# Nanobody substitutions at the interface with an MftR C-terminal domain-containing protein

The target is an MftR C-terminal domain-containing protein from Micrococcales.

Target sequence: MGSPVPQEVSDELKRVVERWQQLPLDHALSRMPLAREVVQALADRVSGSRGRSHTEVPDLGPAVVMDQLTVMVHDVFVTEPDADPTDVVTALSGIRKGL

Starting nanobody, numbered sequentially along the chain: QVQLQESGGGLVQAGGSLRLSCAASGRGFEIYVMGWYRQAPGKEREFVATIFLFGSTNYADSVKGRFTISRDNAKNTVYLQMNSLKPEDTAVYYCAALDARALFDGNFLLVEPDYWGQGTQVTVSS

Backbone model:
């Protein structure tokens, strides 16, 4: 069994990452709150499913935030293997549309 | 729980090229930040290159423009293409993996890789 991430989530994540990678640095910096909001929401979802309290995701800059997003997407489906992918796809699309 | 095995080392003339490979076995390659380090005789191990999950890279100044790190997630493999080799590139080269969950730690820059390969010798002759 390969990645726990459903294909439609993986596809949208790839689109987000590819779009992000093409942004000039100043644009990526301006869009950090949008990306970080989704990373934080997914991190809170994972923490809640594990019975843990909220922890603020560190701001490590635009070179790292897509890696943080990828980890959290992965961990949602590790934690909730039967979760409907729609909510996660919608969150990812929200990032892409704001870039 | 990842095992790393380097290959592709050897003896090469100055100005030549080599391509190192690092095969990863075990789960979760897609969430590891991968890197190469090297250790010359009598020196501390030094950073060479890293590649993040989506392909963003960083290089030591001494290798920029000559070395290229890449990854193939389908094959669980990371590569180091080394061009324009110099005698000072002579070292044991180590593949390393860092669980990207370390990117959620405010001390990320101080975090050492979690897993290391056995190393492969690269020798560059004059």
């Amino acid at each position: 069994m390969g990645s726990p991430v459903p294909q439609e989530v993986s596809d949208e994540l790839k689109r987000v990452v590819e779009r992000w990678q093409q942004l000039p640095l100043d644009h990526a910096l301006s869009r950090m709150p949008l990306a970080r909001e989704v990373v934080q929401a997914l991190a809170d979802r994972v923490s809640g499913s594990r019975g843990r309290s909220h922890t603020e995701v560190p701001d490590l800059g635009p070179a790292v935030v897509m890696d943080q997003l990828t980890v959290m997407v992965h961990d949602v489906f590790v934690t909730e293997p039967d979760a409907d992918p729609t909510d996660v796809v919608t969150a990812l699309s929200g990032i892409r549309k704001g870039l | 729980q990842v095992q790393l095995q380097e290959s592709g080392g050897g003896l090469v003339q100055a100005g030549g090229s080599l391509r190192l490979s690092c095969a990863a076995s075990g789960r979760g390659f897609e969430i590891y930040v991968m890197g190469w380090y090297r250790q010359a005789p009598g020196k501390e191990r030094e950073f060479v290159a890293t590649i993040f999950l989506f392909g963003s890279t960083n290089y030591a100044d001494s290798v920029k423009g000559r070395f290229t790190i890449s990854r193939d997630n389908a094959k669980n493999t990371v590569y180091l293409q080394m061009n324009s080799l110099k005698p000072e590139d002579t070292a044991v080269y180590y593949c390393a993996a860092l669980d990207a969950r370390a990117l959620f730690d405010g001390n990320f820059l101080l975090v050492e890789p979690d897993y290391w390969g056995q190393g492969t010798q690269v020798t560059v002759s004059s």

All structures and binding effects described here are computed, and none is measured.

## CDR1 and CDR2 near target H74 and D67

The first mutant changes I to L at position 31 in CDR1, where the isoleucine rests against target H74. As a variant of the starting design, it is predicted to be a far stronger binder and becomes the best design so far. L31 still meets H74, while binder L53 loses contact with target T70. Leucine branches farther from the backbone and may fit the histidine ring better.

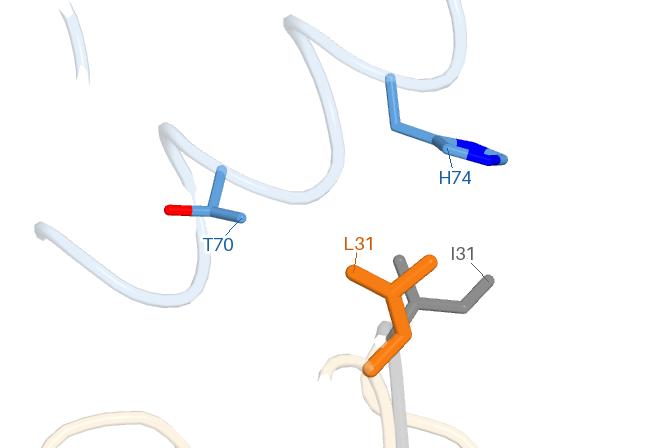
I to L at position 31 beside target T70 and H74, with the old side chain gray, the new one orange and target residues blue. Throughout, dashed lines are the polar contacts of just the one model drawn; the text counts only contacts that most of the models share.

In CDR2, F to M at position 54 replaces a ring that lies against target V17, M66, D67 and T70. With this substitution, predicted binding weakens, and F54 stays. M54 reaches the same residues and makes backbone hydrogen bonds to target Q21 and D67, but binder L103 loses target L60. The flexible methionine may cost more to hold in place.

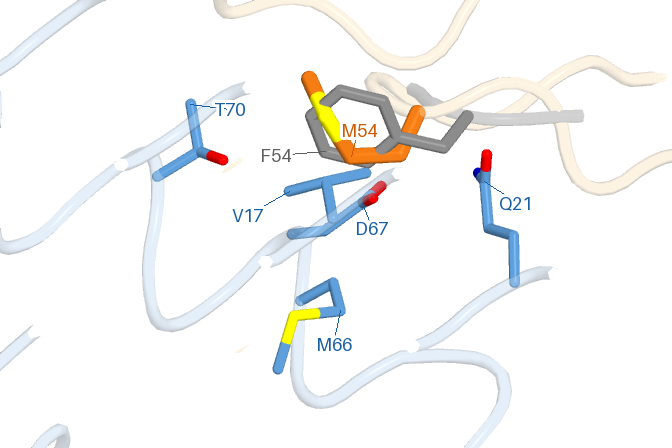
F to M at position 54, with target V17, Q21, M66, D67 and T70.

## CDR3 and CDR2 along the target helix bearing D67 and D75

N to S at position 107 alters a CDR3 residue with no persistent target contact. The mutant is predicted to associate less readily than the best design so far and is set aside. Serine makes no lasting contact either, so the contacts do not explain the decline.

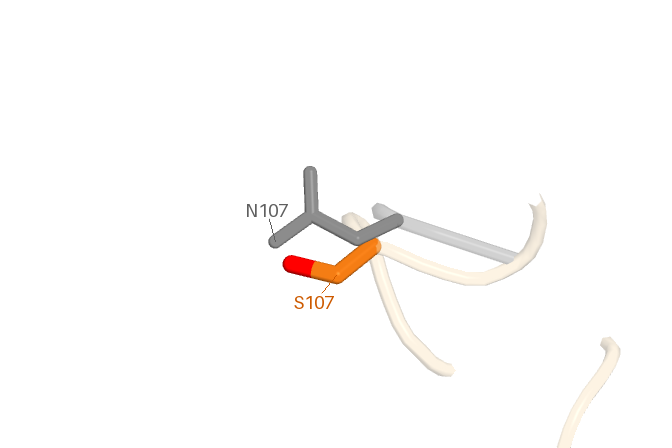
N to S at position 107, with no target residue near enough to draw.

The next mutant combines L to H at position 53 with F to R at position 104. Binder L53 touches target D67 and makes a backbone hydrogen bond to it, while binder F104 lies against target V57, Q68, V71 and M72. Predicted affinity declines sharply, and neither substitution is kept. H53 retains only the hydrogen bond. R104 forms a salt bridge with target D75 but loses V57 and Q68. Both sites may prefer hydrophobic side chains, although their effects cannot be separated.

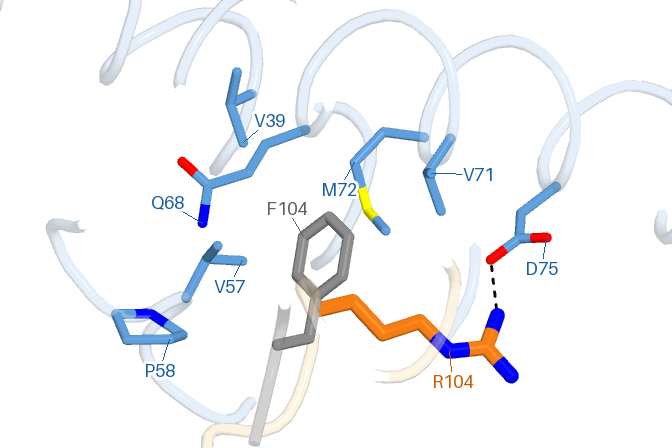
F to R at position 104, with target V39, V57, P58, Q68, V71, M72 and D75.

R to K at position 101 shortens the CDR3 side chain that forms a salt bridge with target D75. This variant is predicted to be a far weaker binder than the best design so far, so R101 remains. K101 only grazes target V71 and D75, which suggests that positive charge alone does not reproduce the fit of arginine.

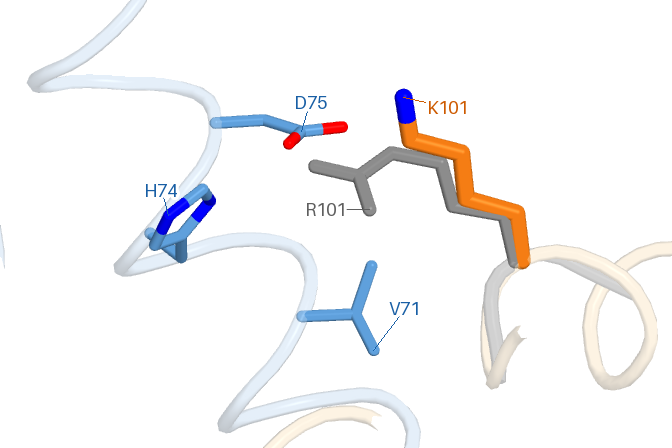
R to K at position 101, with target V71, H74 and D75.

L to R at position 53 replaces the leucine that contacts target D67 through both packing and a backbone hydrogen bond. With arginine, predicted binding weakens greatly, and L53 is retained. The mutant cannot be placed reliably on the target, so its contacts are unknown. A nearby aspartate does not guarantee that a positive charge will help.

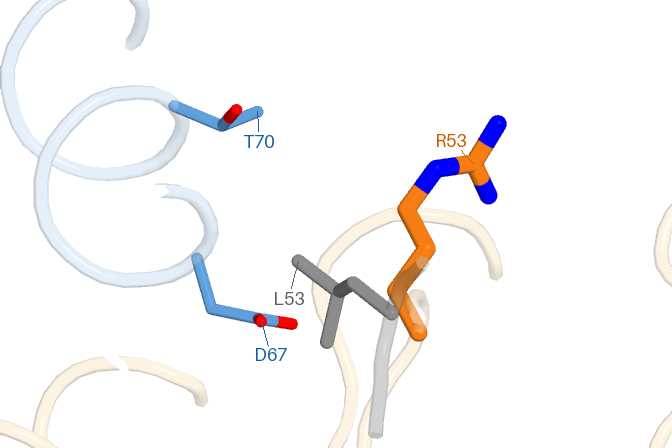
L to R at position 53, with target D67 and T70.

## Loop positions near target A63, V71 and H74

S to M at position 56 replaces a CDR2 serine that hydrogen-bonds to the backbone of target A63. The mutant is expected to associate less readily and is not carried forward. M56 leans on A63 without that bond, and binder F52 loses target V64. A small polar residue probably suits this stretch of backbone better.

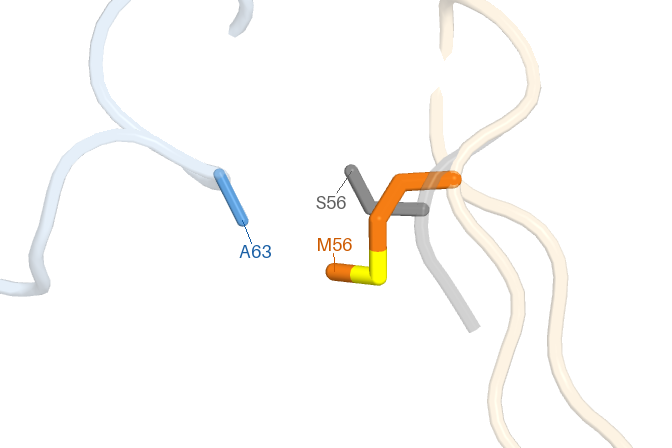
S to M at position 56, with target A63.

A to F at position 100 is paired with D to N at position 105. The original CDR3 residues lightly brush target V71 and P58, respectively. Computed affinity falls far below that of the best design so far, and both substitutions are dropped. The modelled complex is too uncertain to assign contacts. Crowding by the new ring is plausible, but the lost negative charge could also matter.

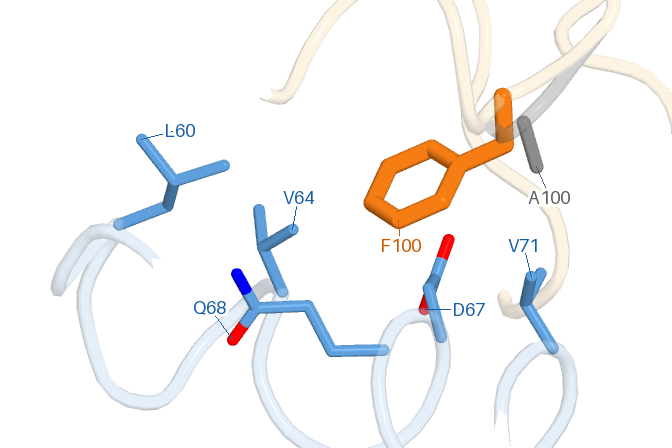
A to F at position 100, with target L60, V64, D67, Q68 and V71.

Another mutant carries L to I at position 31, against target H74, and A to L at position 102, which has no stable target partner. It is predicted to be a weaker binder, leaving the best design so far unchanged. I31 keeps H74, L102 finds no partner, and binder L53 regains target T70. The decline agrees with the earlier preference for leucine at 31, although the contribution of L102 is unresolved.

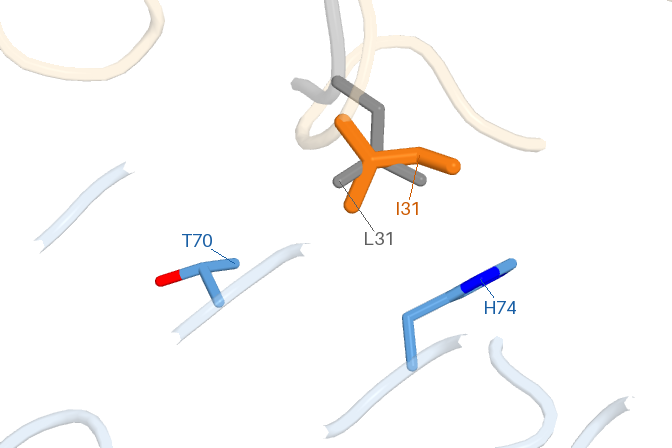
L to I at position 31, with target T70 and H74.

F to G at position 52 and S to A at position 56 come together in CDR2. F52 sits against target V64 and D67, and S56 bonds to the backbone of target A63. With these substitutions, modelled binding weakens greatly, and neither is kept. G52 scarcely reaches D67, and A56 now skims target V17 and Q21, suggesting a shifted pose. Lost packing, the missing hydrogen bond and a looser backbone could all contribute.

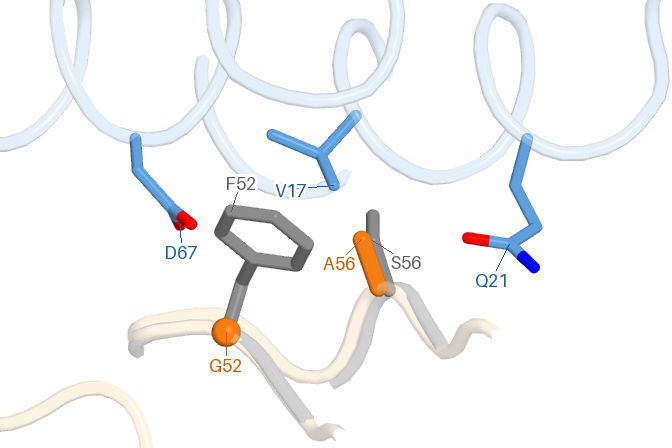
F to G at position 52 and S to A at position 56, with the old binder overlaid on the new pose beside target V17, Q21 and D67.

A to G at position 100 and R to S at position 101 alter a faint contact with target V71 and the salt bridge to target D75, respectively. The mutant is predicted to associate about as readily as the best design so far and does not replace it. G100 still brushes V71, S101 has no steady partner, and binder L103 loses target L60 and V64. These losses do not explain the outcome. The salt bridge appears dispensable in this pairing, so its loss may not fully account for the lysine result.

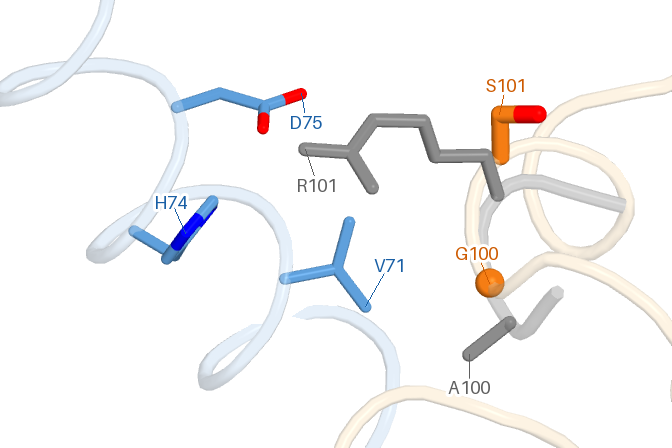
R to S at position 101 and A to G at position 100, with target V71, H74 and D75.

## CDR3 beside target P58 and CDR2 beside target D67

G to P at position 106 constrains a CDR3 residue in marginal contact with target P58. Predicted affinity shows no real departure from the best design so far, and G106 stays. Proline also only grazes P58, while binder F108 takes over from L103 against target L60. The loop seems to tolerate a stiffer backbone here.

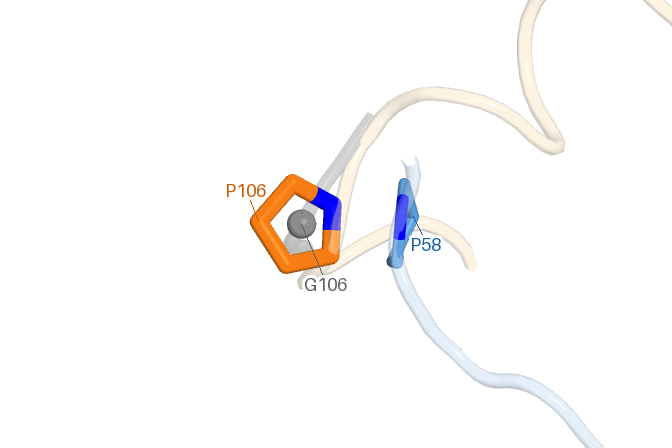
G to P at position 106, with target P58.

F to L at position 52 replaces the ring lying against target V64 and D67. This variant is predicted to be a stronger binder and becomes the best design so far. L52 keeps both contacts, binder L53 gains target T70, and binder L103 loses target L60. The smaller hydrophobic side chain may let CDR2 settle more comfortably while preserving packing that glycine cannot supply.

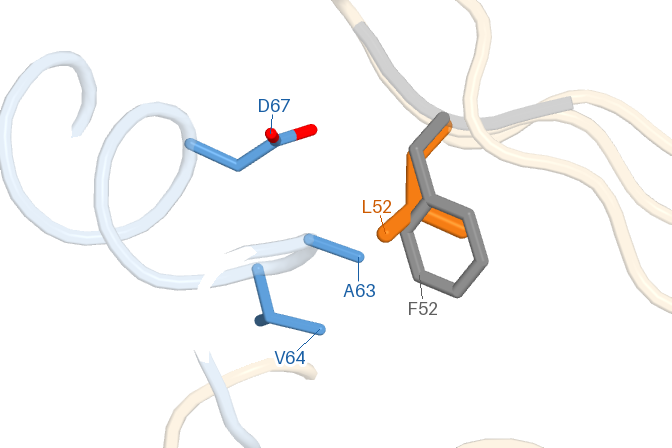
F to L at position 52, with target A63, V64 and D67.

D to G at position 105 removes a side chain that only skims target P58 and L60. With glycine, predicted binding holds about steady, and D105 is retained. G105 stays in faint contact with P58, suggesting that the aspartate adds little to the interface.

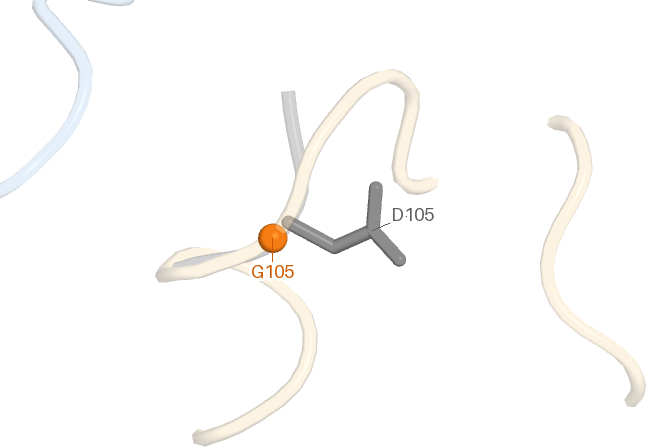
D to G at position 105, with no target residue near enough to draw.

L to G at position 52 is combined with F to P at position 54. L52 contacts target V64 and D67, while F54 covers target V17, M66, D67 and T70 and makes a backbone hydrogen bond to Q21. The mutant is predicted to associate far less readily and is set aside. G52 hardly reaches D67, P54 loses T70 and the Q21 bond, and binder S56 loses its bond to target A63. Together, glycine and proline may distort the loop as well as reduce its packing.

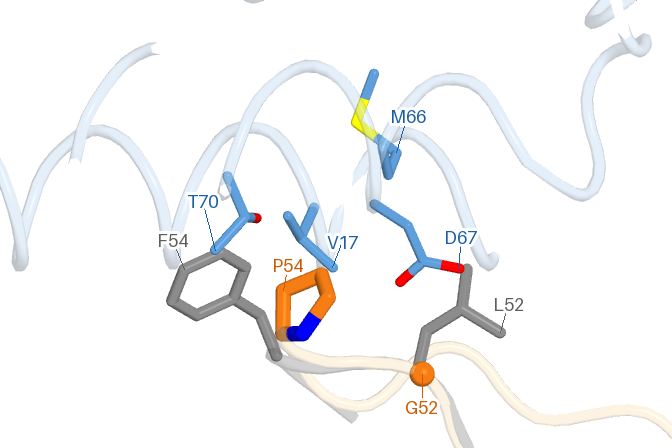
F to P at position 54 and L to G at position 52, with the old binder overlaid on the new pose beside target V17, M66, D67 and T70.

F to L at position 54 is combined with G to P at position 106. F54 lies against target V17, M66, D67 and T70 and bonds to Q21, while G106 brushes target P58 and L60. Predicted affinity improves over the best design so far, and both substitutions are kept. L54 gives up T70, retains the other contacts and adds a backbone hydrogen bond to D67. P106 now rests against P58, and binder L53 loses its packing against D67 and T70. Methionine also makes the added bond, so leucine's compact shape is a likelier explanation. Proline alone is neutral in an earlier background, but L54 is never tested alone, so the gain belongs to the pair.

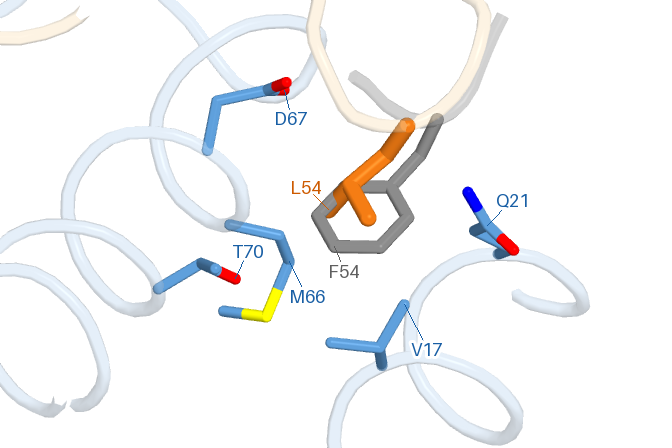
F to L at position 54, with target V17, Q21, M66, D67 and T70.

## The whole interface

The best design overall differs from the start by L31, L52, L54 and P106. It is predicted to bind far more strongly than the start, and its interface is modelled with confidence.

Final sequence: QVQLQESGGGLVQAGGSLRLSCAASGRGFELYVMGWYRQAPGKEREFVATILLLGSTNYADSVKGRFTISRDNAKNTVYLQMNSLKPEDTAVYYCAALDARALFDPNFLLVEPDYWGQGTQVTVSS

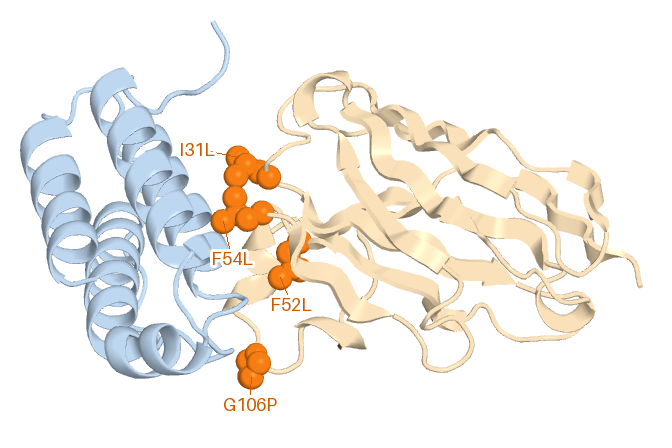
The final complex, with the target pale blue, the binder pale orange and side chains that differ from the start as orange spheres.

The predictions favor leucine at three binder positions: 31 against target H74, 52 against D67, and 54 against V17, M66 and D67. They also favor an intact set of CDR2 hydrogen bonds, with backbone bonds linking positions 53 and 54 to target D67 and Q21, and a serine at 56 bonding to the backbone of target A63.

In CDR3, the favored design keeps hydrophobic side chains: L103 against target V64, F104 across V57, Q68, V71 and M72, P106 against P58, and F108 against L60. Binder R101 pairs with target D75, although serine is tolerated there alongside G100. Position 105 accepts glycine.

The predictions disfavor isoleucine at 31, arginine at 53, methionine at 54 or 56, lysine at 101 and serine at 107. On the less direct evidence of paired substitutions, they also argue against glycine at 52, proline at 54, a bulky ring at 100 and arginine at 104.